Q: The target is a DUF1798 family protein from Bacillaceae, possibly just one domain of it.

Target sequence: MDKSFILEQTKKLIEYNHRADEIFEQVKAEGKERDFYSEVKPFADDVHLLAREWAEAVKSWMKVESLSYLYPLQVDQAADNISNVAIQAFYPKTSLSRFKSHVQSVEFTLQNILREAERKLK

Starting nanobody, numbered sequentially along the chain: QVQLVETGGGLVQPGGSLRLSCTASGFTSHILYTTWYRQAPGKQRELVAVIFLNVDITNYTDSVRGRFTISRDNTKNMVYLQMNSLKPEDTAVYYCNVFLSDSWGQGTQVTVSS

A: All structures and outcomes here are computed, so the comparisons rest on predicted interfaces and not on measured affinities.

Q: What happens with Y33->E, in the binder's CDR1?

A: It underperforms the parent sequence in silico by a wide margin. The binder's Y33 rests against the target's F36, K41 and D45 and hydrogen-bonds to the latter two. With glutamate, no reliable binding arrangement emerges. The loss of the ring and a negative charge beside the target's D45 probably both hurt. The starting design remains the parent.

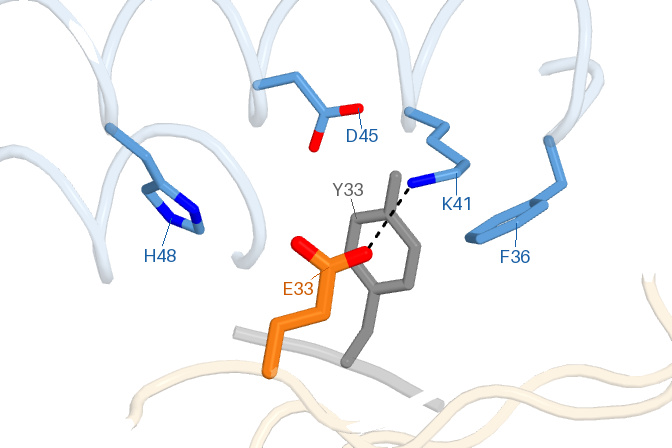
Y33->E near the target's F36, K41, D45 and H48, with the old side chain in gray, the new one in orange and target residues in blue. The close-ups each come from a single predicted structure, whose polar contacts are dashed; the text follows the consensus of the predictions, so the two can differ.

Q: How does V50->W in CDR2 fare?

A: This variant comes out behind in the prediction and is dropped. Valine and tryptophan both lie against F36, on a target loop, so the extra bulk finds no new partner. Tryptophan may crowd a spot that the binder's Y33, T35, L47 and F52 also cover.

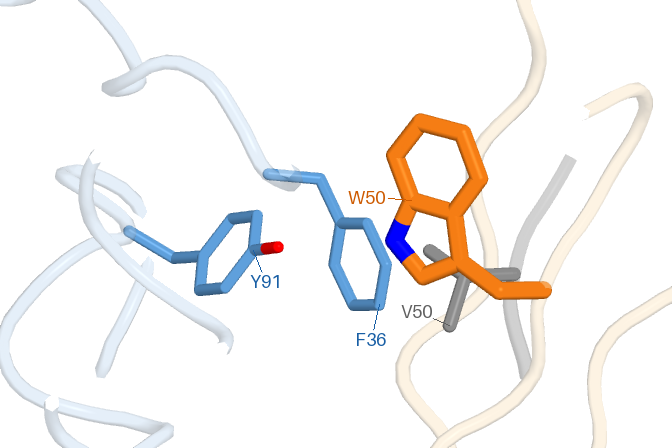
V50->W beside the target's F36 and Y91.

Q: What about Y33->F together with F99->W in CDR3?

A: By the model, the pair is less likely to bind, so the parent stays. The binder's F33 still touches the target's F36 and K41, but without a hydroxyl it loses tyrosine's hydrogen bonds, along with the contact to D45. The binder's T35 also parts from F36. Meanwhile W99 keeps phenylalanine's contacts with the target's D45 and H48, adds a hydrogen bond to D45 and reaches L49. That suggests the cost lies at position 33, though the substitutions are not separated.

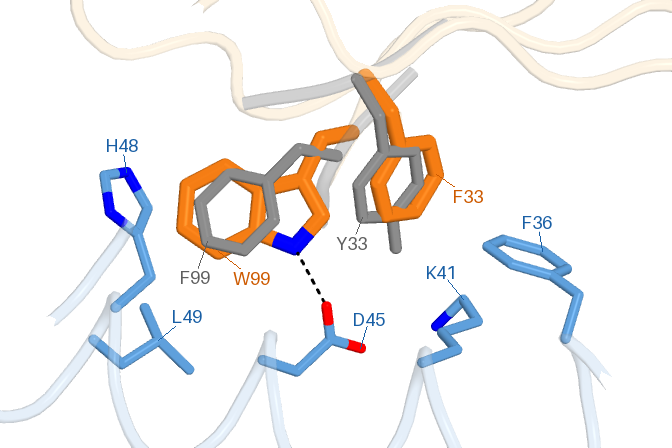
Y33->F and F99->W with the target's F36, K41, D45, H48 and L49.

Q: And N59->I, in CDR2?

A: It comes out about level in the prediction and is not carried forward. Asparagine sits against the target's Y91, while isoleucine touches both Y91 and F36. However, the binder's F52 loses touch with the target's V40 and Y91, so the added hydrophobic contact may be offset next door.

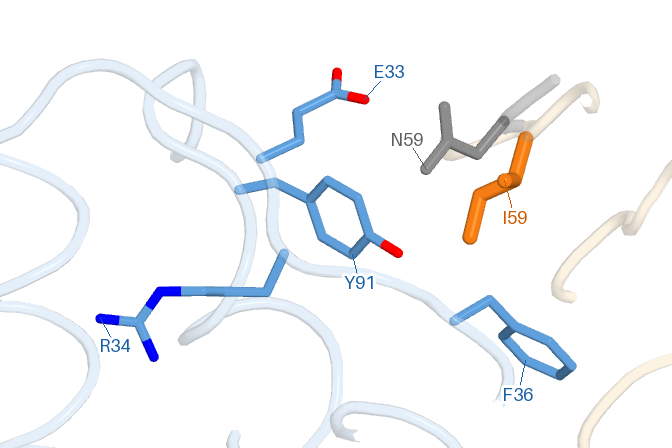
N59->I among the target's E33, R34, F36 and Y91.

Q: What do V50->I and I57->T, both in CDR2, do?

A: They fall far behind in the prediction, and neither is kept. In the parent, V50 meets the target's F36, and I57 lies along its Q88 and Y91. The variant cannot be placed on the target with confidence. Isoleucine might crowd F36, or the smaller, more polar threonine might cover Y91 poorly, but neither can be singled out.

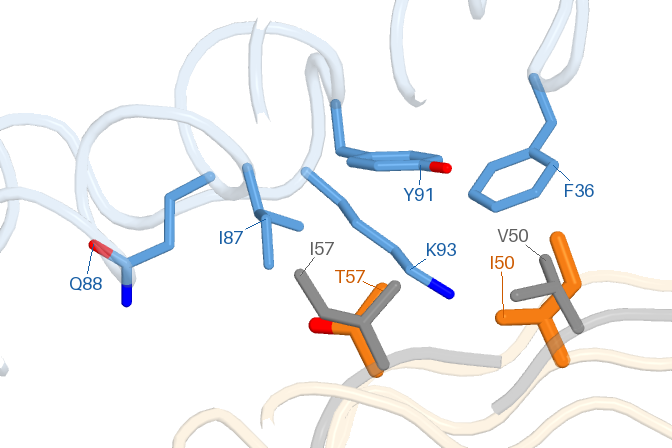
V50->I and I57->T near the target's F36, I87, Q88, Y91 and K93.

Q: Suppose Y33->F is paired with F52->M in CDR2?

A: That variant is much less likely to bind, by the model, and is discarded. The binder's F52 normally fills a hydrophobic patch formed by the target's F36, V40, I87 and Y91. Methionine is hydrophobic too, but flexible and without a flat ring, while F33 cannot make tyrosine's hydrogen bonds. No dependable bound structure results. Since the other Y33->F variant retains one, the ring at 52 plausibly matters.

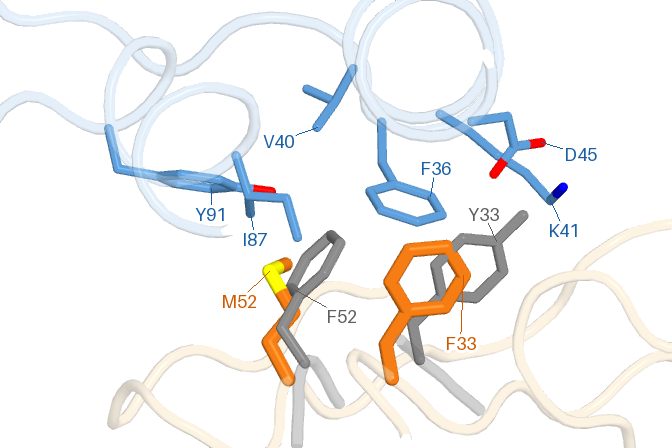
Y33->F and F52->M with the target's F36, V40, K41, D45, I87 and Y91.

Q: How about Y33->I with F99->K?

A: In silico it underperforms badly, leaving the parent in place. The binder gives up the tyrosine that bonds to the target's K41 and D45, plus the phenylalanine that covers D45 and H48. Lysine could in principle pair with D45, but the prediction finds no trustworthy complex. A possible charge pair apparently cannot make up for these losses.

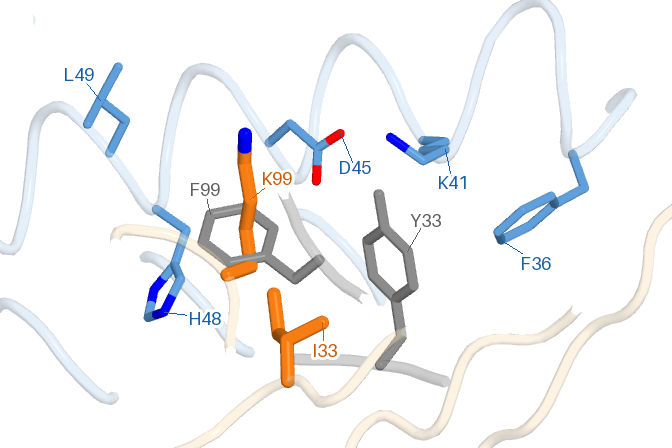
Y33->I and F99->K near the target's F36, K41, D45, H48 and L49.

Q: What comes of Y33->H with F52->K?

A: The variant lands far behind in the prediction and is set aside. Its position on the target is too uncertain for contacts to be read. Histidine can hydrogen-bond, but it is shorter than tyrosine and may not reach the target's K41 and D45. Lysine would bring a charge into the hydrophobic patch around the target's F36 and I87. Either could be responsible.

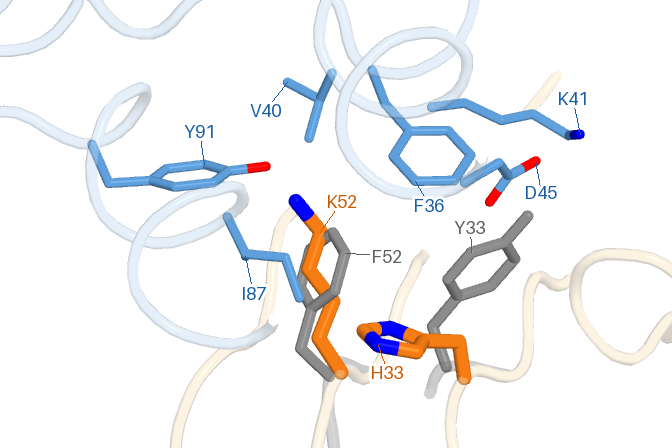
Y33->H and F52->K laid onto the parent's pose, with the target's F36, V40, K41, D45, I87 and Y91.

Q: And V55->S alone, in CDR2?

A: The model makes it less likely to bind, so valine stays. The binder's V55 nestles against N84, I87 and Q88 on a target helix, whereas serine only grazes Q88. Valine's branched, nonpolar side chain seems to fill a space that serine cannot, even though N84 and Q88 are themselves polar.

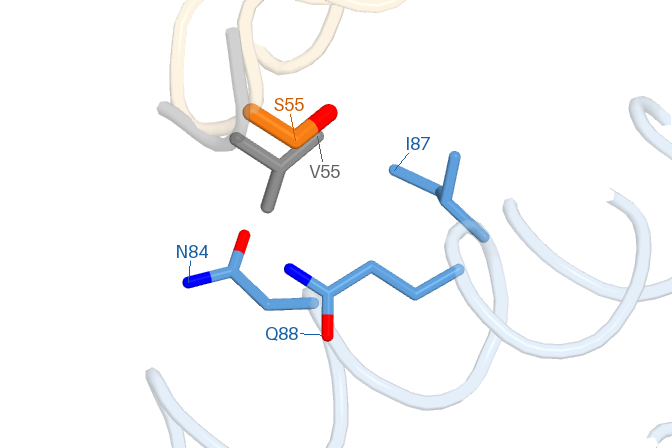
V55->S beside the target's N84, I87 and Q88.

Q: What about T35->Y in CDR1 with I57->Y?

A: This pair heavily underperforms in silico and is dropped. The binder's T35 touches the target's F36, but Y35 finds no lasting partner. Y57 keeps isoleucine's contact with the target's Y91 and gives up Q88. Elsewhere, the binder's L32 leaves the target's A44, and its F52 leaves Y91. The larger rings may disturb the fit of the surrounding side chains.

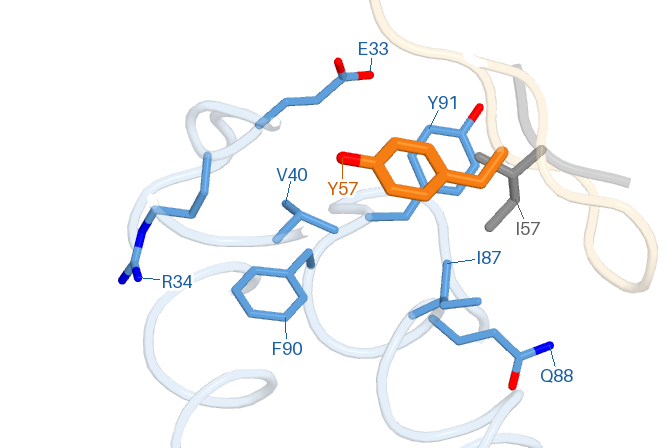
I57->Y with the target's E33, R34, V40, I87, Q88, F90 and Y91.

Q: How do F52->Y and N59->K do together?

A: They come out a long way behind in the prediction, and the parent is unchanged. The binder's Y52 still meets the target's F36, V40 and I87, but not Y91. K59 trades asparagine's contact with Y91 for a salt bridge to the target's E33. The binder's L32 picks up the target's S83, while its I57 loses Q88. One reading is that an exposed salt bridge is poor compensation for uncovering Y91, though the added hydroxyl at 52 could also be costly.

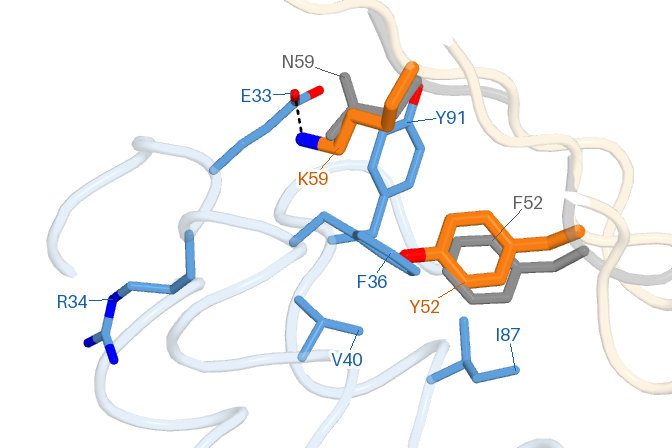
F52->Y and N59->K with the target's E33, R34, F36, V40, I87 and Y91.

Q: What happens with F99->W and L100->I, both in CDR3?

A: This variant outperforms in silico and becomes the parent sequence. Where F99 simply lies against the target's D45 and H48, W99 hydrogen-bonds to D45 and covers H48 and L49. Tryptophan's ring NH suits a carboxylate, and its broad face suits the neighboring helix surface. I100 loses leucine's steady contact with L49. The contacts point toward tryptophan, here with the binder's Y33 intact, but neither substitution is tested alone.

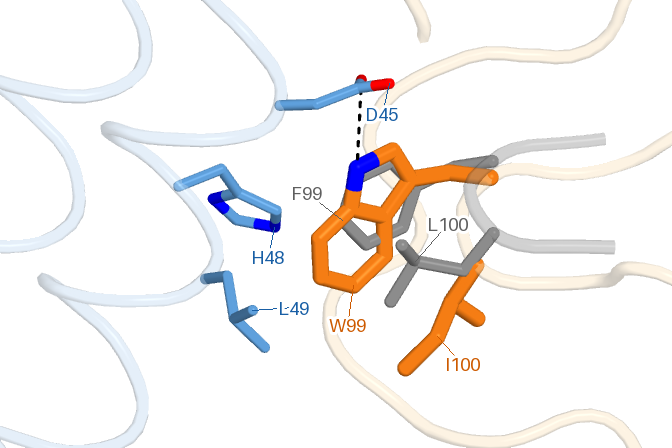
F99->W and L100->I beside the target's D45, H48 and L49.

Q: On that parent, what does L53->T in CDR2 do?

A: By the model it is more likely to bind, and it is carried forward. Neither leucine nor threonine holds a contact with the target. The one gain is that the binder's V55 meets the target's I87, as it does in the starting design. A subtle shift in the loop is possible, but the contacts do not really explain the result.

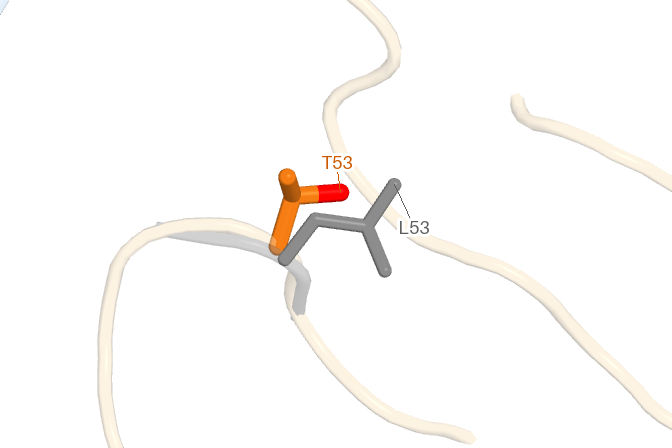
L53->T, with no target residue close enough to be drawn.

Q: And H30->I in CDR1 with I57->L?

A: The pair comes out behind its parent in the prediction and is not kept. The binder's H30 makes a backbone hydrogen bond with the target's H48 and leans on R52, whereas I30 only brushes them. L57 retains the target's Q88 and Y91 and adds K93, while the binder's Y33 no longer packs against the target's K41. The weakened hold at position 30 is the likelier cause, although leucine may contribute.

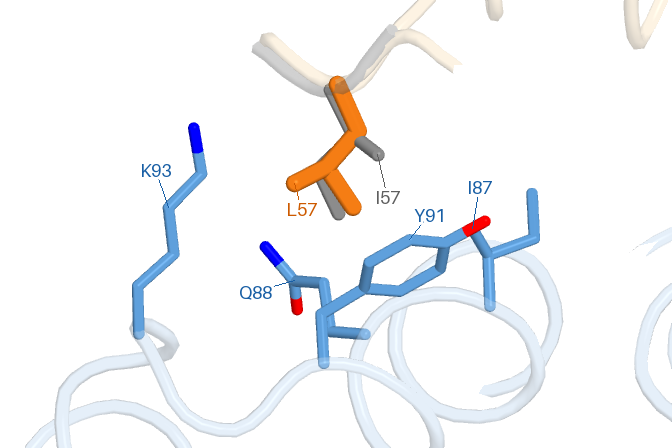
I57->L with the target's I87, Q88, Y91 and K93.

Q: What about T28->I and I31->P, both in CDR1?

A: Together they outperform in silico, giving a new parent sequence. Neither position has a stable target contact before or after, so the changes appear elsewhere. The binder's H30 gains a hydrogen bond to the target's R52, its framework R65 forms a salt bridge with E33, and its I100 reaches L49. Packing is lost between the binder's Y33 and the target's K41, and between the binder's W99 and the target's R52. Proline restricts the backbone and might hold CDR1 in a useful shape, but its effect cannot be separated from isoleucine's.

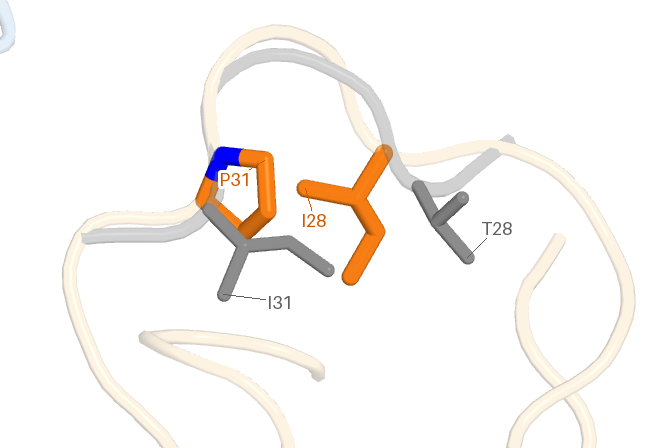
T28->I and I31->P, with no target residue near enough to be drawn.

Q: How does Y33->G with F52->Q fare?

A: It is far less likely to bind, by the model, and the parent stands. Glycine removes the side chain that touches the target's F36 and bonds to K41 and D45. Glutamine replaces the ring lying against the target's F36, I87 and Y91 with a polar amide. No convincing complex is predicted, presumably because the binder loses so much of its grip around F36.

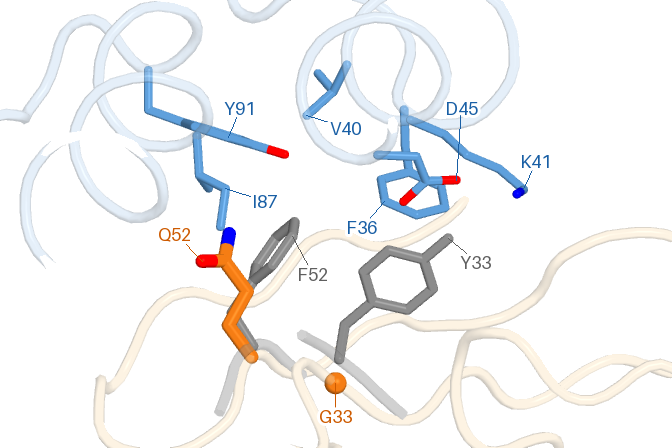
Y33->G and F52->Q laid onto the parent's pose, with the target's F36, V40, K41, D45, I87 and Y91.

Q: Which design is best overall?

A: The one carrying T28->I, I31->P, L53->T, F99->W and L100->I. It comes out far ahead of the start in the prediction, with a confidently modelled interface.

Its sequence: QVQLVETGGGLVQPGGSLRLSCTASGFISHPLYTTWYRQAPGKQRELVAVIFTNVDITNYTDSVRGRFTISRDNTKNMVYLQMNSLKPEDTAVYYCNVWISDSWGQGTQVTVSS

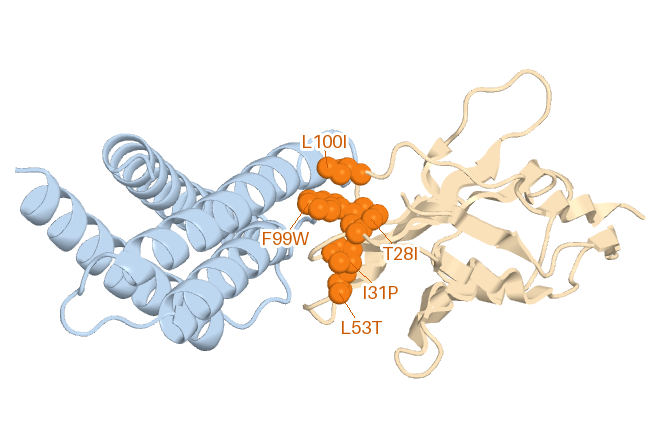
The whole final complex, with the target in pale blue, the binder in pale orange and side chains that differ from the start as orange spheres.

Q: What does this target want from a binder?

A: The predictions favor aromatic side chains around the target's F36. Tyrosine at binder position 33 touches it while hydrogen-bonding to the target's K41 and D45, and phenylalanine at 52 links it to I87 and Y91. Every variant replacing either falls behind, though mostly in paired substitutions.

Around those rings, the predictions favor compact side chains on the binder: T35 and V50 against the target's F36, V55 against N84, I87 and Q88, and I57 against Q88 and Y91. Position 59 accepts asparagine or isoleucine. Along the target helix running from A44 to R52, the best design offers hydrophobic L32 and I100, with W99 bonding to D45 and H30 to H48 and R52. Positions 28, 31 and 53 are worth varying despite having no steady target contact.

The predictions argue against added bulk near the target's F36, shrinking the binder's V55 to serine, putting charges in place of its aromatic contacts, and giving up contact with the target's Y91 for a salt bridge.